# Substitutions in a nanobody against the arginine repressor

The target is the arginine repressor of Enterobacterales, possibly a single domain of it: MPTTTSPLKNLVLDVDHNDAVVVIHTSPGAAQLIARLLDSLGKSQGILGTIAGDDTIFVTPVQRLYRSEAA

The starting binder is a nanobody (VHH): QVQLQESGGGLVQAGGSLRLSCKASGISLSRARMTWYRQAPGKERELVALIWPFGSTFTVDSVKGRFTISRDNVQNTVYLEMNNLKPEDTAVYYCNAFDFLTLEEYWGQGTQVTVSS

A model of the two together, with the target as the first chain:
């Protein structure tokens, strides 16, 4: 049974996205720590990489697979 | 408490179809990346397909064109539609959620899929 395990969860203030990236807003100064956590998940968790400022993280997926149907 | 409950597994003949479901409680799928993994006996667990909060999907090459991941945010449920099943698809299939708001990862208990020839 999964449980809450990370004290870092309180540093994430909001999660948003556009059609290509997830945008995470954090407490000031927390973005790079959280981005490092996300980077450690890596491609096995679908994350190609992250870019972090002071309070904002962009998370990019591995390969933007658009489902295409065979014609 | 967050729970992921898989269902829909079973025994099926090669060429057949199954639809797996993963009902989530305690978490919103609209802010989580949902992933199906599978693990065959004696092998490492491998990613099969995932769906991002913005709806984009990724499916590994070995099942591309045969498996489709989708979700219903109203029912808080993720699906894996598996078509043209092959014996090598035999595995325990696990639902996984990563909630970007809480930074927590959750796993279901798994559902067995067995494909006979």
């Amino acid at each position: 049974m999964p449980t809450t395990t990370s004290p870092l969860k309180n540093l994430v203030l909001d999660v948003d996205h556009n059609d290509a990236v997830v945008v995470i807003h954090t407490s000031p100064g927390a973005a790079q720590l959280i981005a490092r956590l996300l980077d450690s998940l890596g491609k096995s968790q679908g994350i190609l990489g992250t870019i972090a400022g002071d309070d904002t993280i962009f998370v990019t997926p591995v390969q933007r697979l658009y489902r295409s149907e065979a014609a | 408490q967050v729970q992921l409950q898989e269902s829909g597994g079973g025994l099926v003949q090669a060429g057949g179809s199954l639809r797996l479901s993963c009902k989530a409680s305690g978490i919103s799928l609209s802010r989580a990346r949902m992933t199906w993994y599978r693990q065959a006996p004696g092998k490492e667990r491998e990613l099969v397909a995932l769906i991002w909060p913005f709806g984009s999907t990724f499916t590994v090459d070995s099942v591309k064109g045969r498996f489709t991941i989708s979700r219903d945010n109203v029912q808080n449920t993720v699906y894996l539609e598996m078509n043209n099943l092959k014996p090598e698809d035999t595995a325990v299939y696990y639902c996984n959620a990563f909630d970007f708001l809480t930074l927590e990862e959750y796993w279901g208990q798994g559902t067995q899929v067995t494909v006979s020839s």

Residues are numbered sequentially along each chain, without an antibody numbering scheme. The target site combines hydrophobic residues on helices (Ile34, Leu37, Leu38, Leu41) and strands (Val15, Val22, Ile24, Val59) with loops of mixed character around Asp19, Gln45 and Arg64.

Every structure and binding effect described here is computed rather than measured. Each round makes one substitution in the parent, the best design so far.

## Round 1: tyrosine in place of Phe54

Introduced into CDR2, tyrosine in place of Phe54 is a predicted setback for binding. It adds a hydroxyl to the ring, but neither the starting design nor the variant has a reliable placement on the target, so contacts cannot explain the loss.

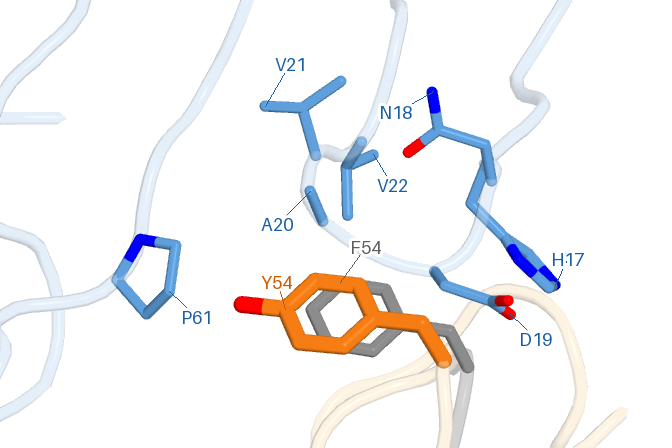
Tyrosine (orange) in place of Phe54 (gray), with target residues in blue, including His17, Ala20 and Pro61. The close-ups each come from a single predicted structure, whose polar contacts are dashed; the discussion ignores those that don't recur across predictions.

## Round 2: tryptophan in place of Phe98

Tryptophan in place of Phe98 likely disfavors complex formation. This CDR3 side chain stays aromatic and grows larger, but both complexes are too uncertain to show whether bulk is the problem.

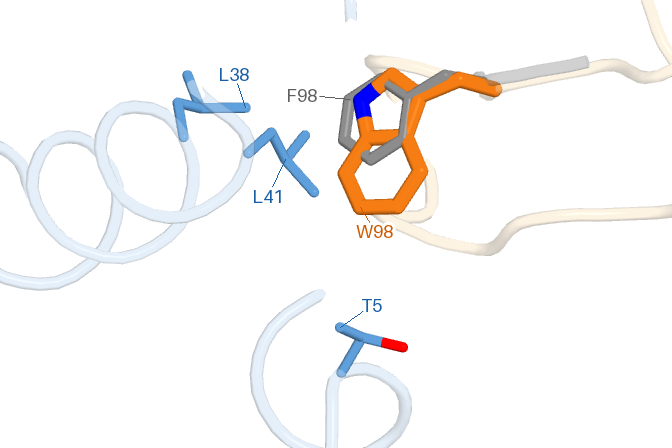
Tryptophan in place of Phe98, with target Thr5, Leu38 and Leu41.

## Round 3: tyrosine in place of Leu103

Against the parent, the variant with tyrosine in place of Leu103 loses on predicted affinity. A branched aliphatic group in CDR3 becomes a polar-tipped ring, with no dependable contacts to interpret.

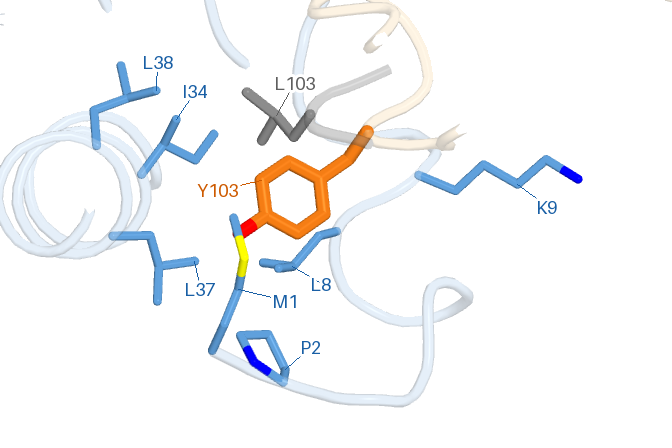
Tyrosine in place of Leu103, with target Leu8, Ile34 and Leu37.

## Round 4: serine in place of Thr59

Serine in place of Thr59 neither helps nor hurts modelled binding. This CDR2 residue keeps its hydroxyl and loses a methyl group. The placement remains unsettled, and threonine stays.

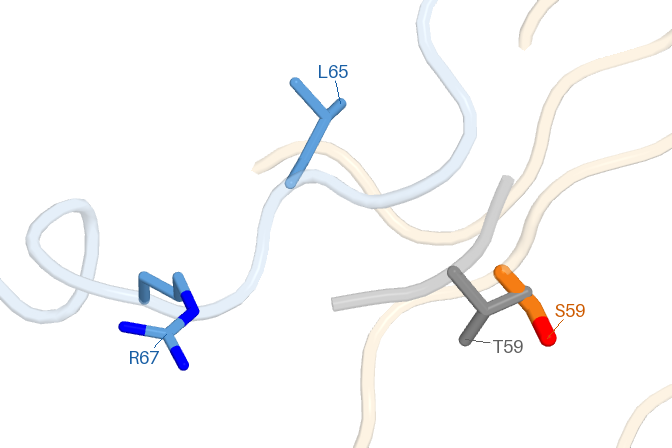
Serine in place of Thr59, with target Leu65 and Arg67.

## Round 5: arginine in place of Pro53

Judged against the parent, arginine in place of Pro53 confers diminished predicted binding. Exchanging a rigid ring for a long, charged chain may loosen CDR2, though neither complex is reliable enough to confirm this.

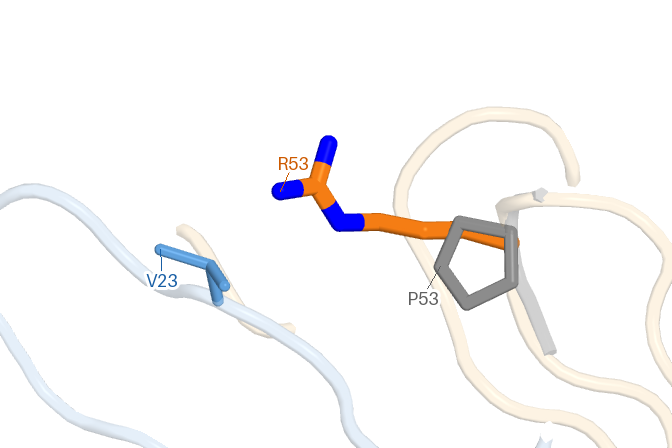
Arginine in place of Pro53, with the parent overlaid on the variant's pose and target Val23 shown.

## Round 6: valine in place of Thr59

Valine in place of Thr59 is a neutral change for computed binding and is not kept. The geometry is still uncertain, but the serine and valine results suggest that neither threonine's methyl nor its hydroxyl matters much in this parent.

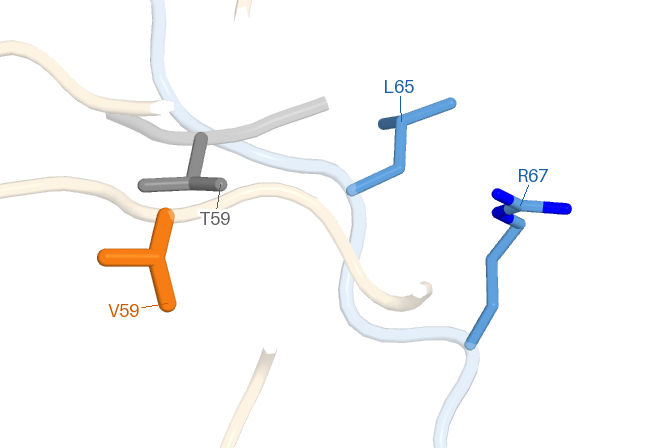
Valine in place of Thr59, with target Leu65 and Arg67.

## Round 7: glutamate in place of Leu101

Glutamate in place of Leu101 is expected to disfavor complex formation. Putting a charge at a hydrophobic CDR3 position could make burial costly, although no trustworthy placement supports that inference.

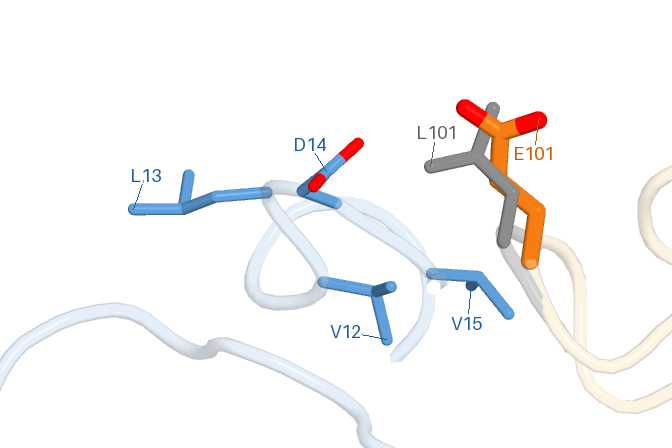
Glutamate in place of Leu101, with target Val12 through Val15.

## Round 8: valine in place of Phe58

The variant with valine in place of Phe58 wins on predicted affinity and becomes the parent. The previously unsettled binder now adopts a well-defined position, with Val58 of CDR2 resting against target Val62, Gln63, Arg64 and Leu65. The smaller side chain may fit beside this loop more easily than a ring does.

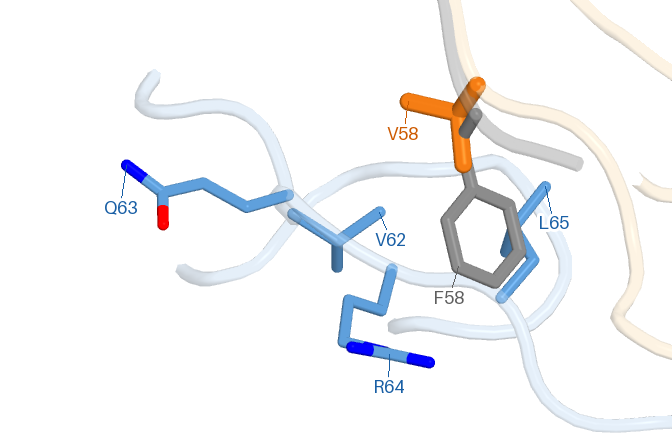
Valine in place of Phe58, with target Val62 through Leu65.

## Round 9: glutamine in place of Glu105

Glutamine in place of Glu105 neither helps nor hurts computed binding. The CDR3 glutamate has no consistent target contact, and the uncharged amide only grazes target Gln45. The parent is unchanged.

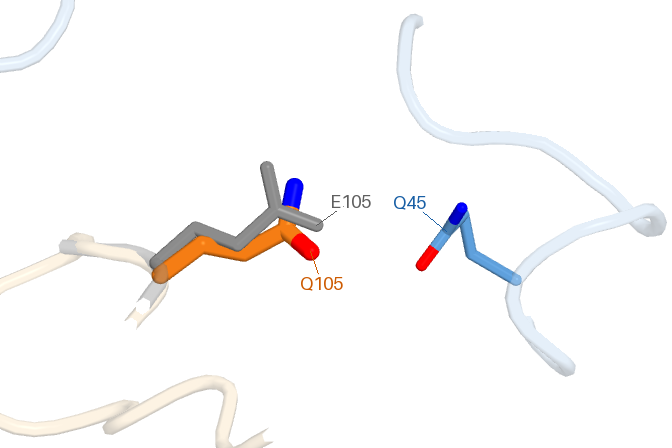
Glutamine in place of Glu105, with target Gln45.

## Round 10: phenylalanine in place of Thr35

Phenylalanine in place of Thr35 confers improved predicted binding and is carried forward. The CDR1 threonine makes no lasting contact, and the ring merely brushes target Gln45, so the benefit may be indirect.

Binder Arg33, Trp52 and Phe100 gain contacts with target Ile47, Thr60 and Val59, respectively. Meanwhile, binder Tyr37 loses its hydrogen bond to target Gln45, and Trp52 leaves target Gly46. The new packing plausibly outweighs those losses.

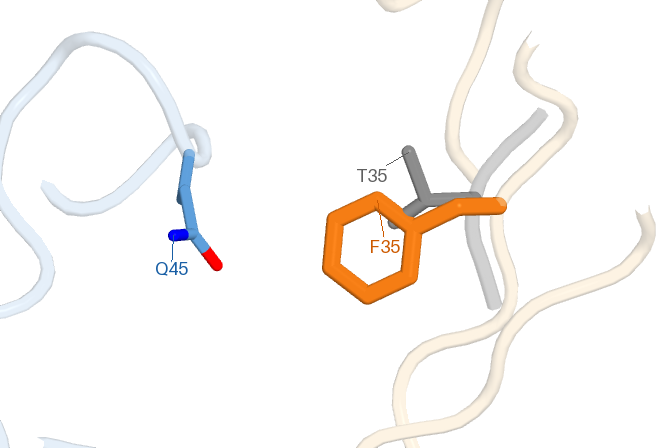
Phenylalanine in place of Thr35, with target Gln45.

## Round 11: tyrosine in place of Leu103

Introduced into this parent, tyrosine in place of Leu103 is a large setback for modelled binding. Leucine nestles among target Leu8, Val12, Ile34 and Leu37, whereas the variant can no longer be placed reliably. This aliphatic patch probably accommodates a larger, polar-tipped ring poorly, consistent with round 3.

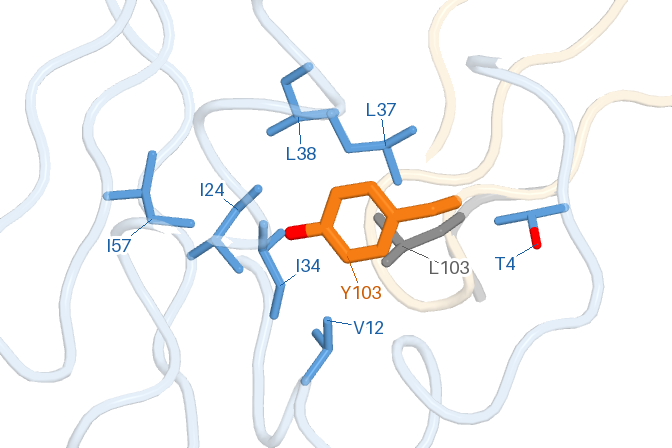
Tyrosine in place of Leu103, overlaid on the parent's pose, with target Val12, Ile34 and Leu37.

## Round 12: methionine in place of Trp52

Methionine in place of Trp52 is predicted to disfavor complex formation. The CDR2 tryptophan spans target Val22, Ile47, Val59, Thr60 and Pro61, of which methionine retains only Pro61. Binder Phe100 also loses target Val59.

Binder Arg33 gains a hydrogen bond to target Gln45, while binder Phe35 and Val58 settle against target Gln45 and Gln63, respectively. These gains apparently cannot replace the broad indole surface.

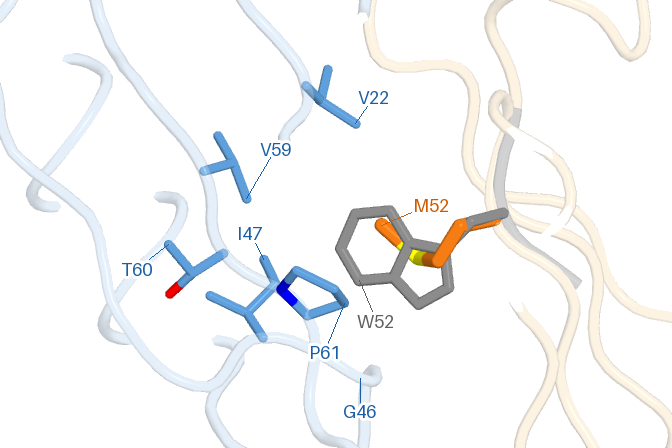
Methionine in place of Trp52, with target Val22, Ile47, Val59 and Pro61.

## Round 13: leucine in place of Pro53

Against the parent, leucine in place of Pro53 loses on computed affinity. Both residues lie against target His17 and Val22, but the backbone hydrogen bond to His17 disappears.

Binder Trp52, Val58 and Phe100 also lose target Thr60, Val62 and Val22, respectively, although binder Phe35 gains packing with target Gln45. Proline may hold CDR2 in a useful shape, which would fit the arginine result too.

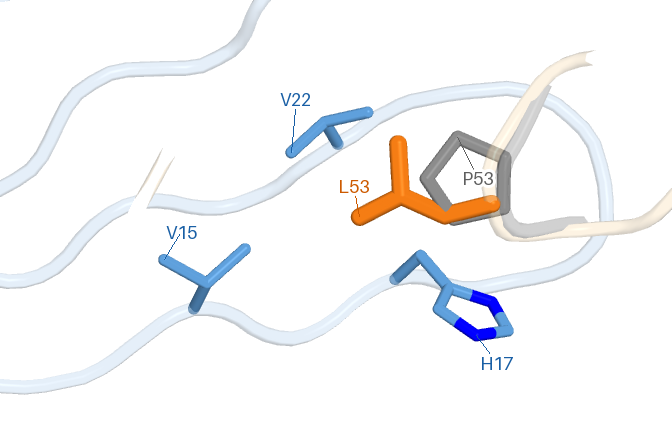
Leucine in place of Pro53, with target Val15, His17 and Val22.

## Round 14: histidine in place of Leu50

Histidine in place of Leu50 severely hurts predicted binding. The CDR2 leucine only skims target Gln45 and Gly46, yet the variant has no dependable placement. Such light contacts do not explain the loss; the polar ring may disturb the binder's own packing.

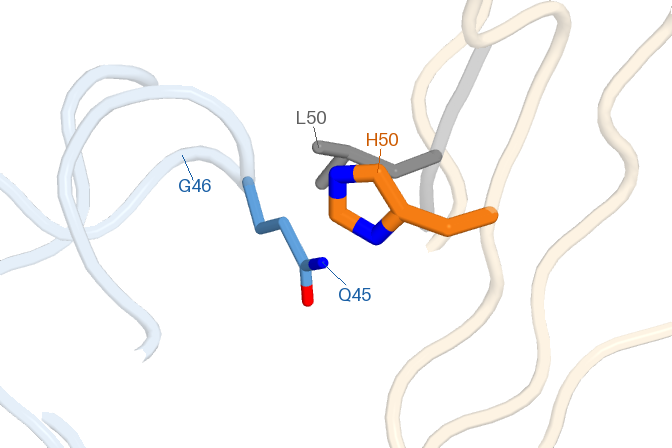
Histidine in place of Leu50, with target Gln45 and Gly46.

## Round 15: asparagine in place of Arg33

Judged against the parent, asparagine in place of Arg33 confers improved modelled binding and is kept. This CDR1 position retains its hydrogen bond to the backbone of target Gln45 but gives up target Ile47, while binder Phe35 now rests against Gln45. A shorter, neutral side chain may make the bond at less cost in flexibility and let the ring settle.

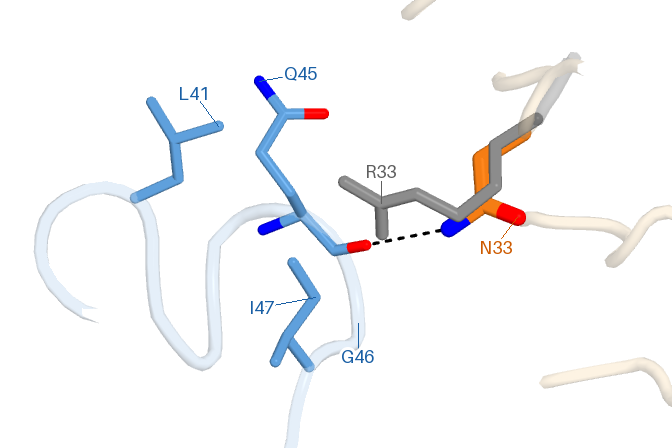
Asparagine in place of Arg33, with target Leu41, Gln45, Gly46 and Ile47.

## Round 16: tyrosine in place of Phe54

In this parent, tyrosine in place of Phe54 is a setback for predicted binding. Both rings contact target His17 and Asp19 through Val22. Tyrosine adds target Asn18 and a hydrogen bond to the backbone of target Ala20, but loses target Pro61. The bond may not repay the lost packing and the cost of stripping water from the hydroxyl.

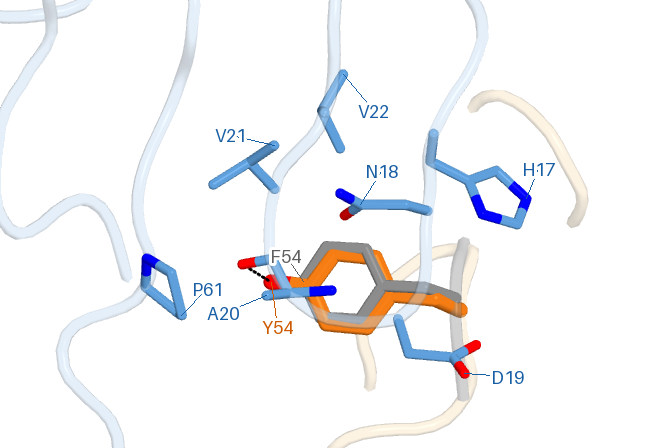
Tyrosine in place of Phe54, with target His17 through Val22 and Pro61.

## Round 17: glutamine in place of Glu105

Glutamine in place of Glu105 is now expected to favor complex formation, and it is retained. Both side chains make only glancing contact with target Gln45, and binder Val58 loses target Val62, so the contacts do not explain the gain. The neutral result in round 9 suggests that the effect depends on the parent.

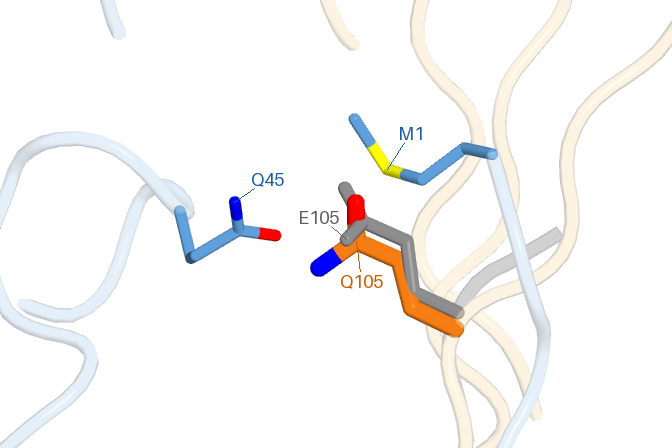
Glutamine in place of Glu105, with target Met1 and Gln45.

## The resulting design

The best design carries Asn33, Phe35, Val58 and Gln105: QVQLQESGGGLVQAGGSLRLSCKASGISLSRANMFWYRQAPGKERELVALIWPFGSTVTVDSVKGRFTISRDNVQNTVYLEMNNLKPEDTAVYYCNAFDFLTLEQYWGQGTQVTVSS

It is predicted to bind far better than the start, with a confidently modelled interface.

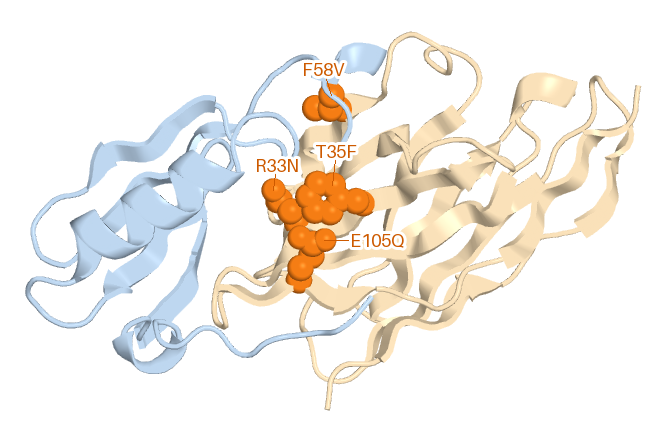
The whole final complex, with the target pale blue, the binder pale orange and the substituted side chains as orange spheres.

## What this target wants from a binder

The predictions favor a largely hydrophobic interface carried by CDR2 and CDR3. In CDR2, they prefer broad Trp52 over the target's strands, rigid Pro53 with its backbone bond to target His17, hydroxyl-free Phe54, and compact Val58 beside target Gln63 through Leu65.

In CDR3, aliphatic Leu103 suits the patch around target Ile34. Binder Phe98 meets target Leu38 and Leu41, binder Leu101 meets target Val15, and binder Phe100, never varied, bridges strands and helix.

Around target Gln45, the predictions favor a short hydrogen-bonding residue at binder position 33, an aromatic ring at 35 and, with those present, a neutral amide at 105. Framework Glu46 forms a salt bridge with target Arg67, which also lies near the like-charged binder Arg38; neither binder position is tested.

The predictions argue most strongly against tyrosine at binder position 103 and histidine in place of Leu50, which contacts target Leu65 in the final model. They also discourage methionine at 52, replacing Pro53, tyrosine at 54, tryptophan at 98 and glutamate at 101.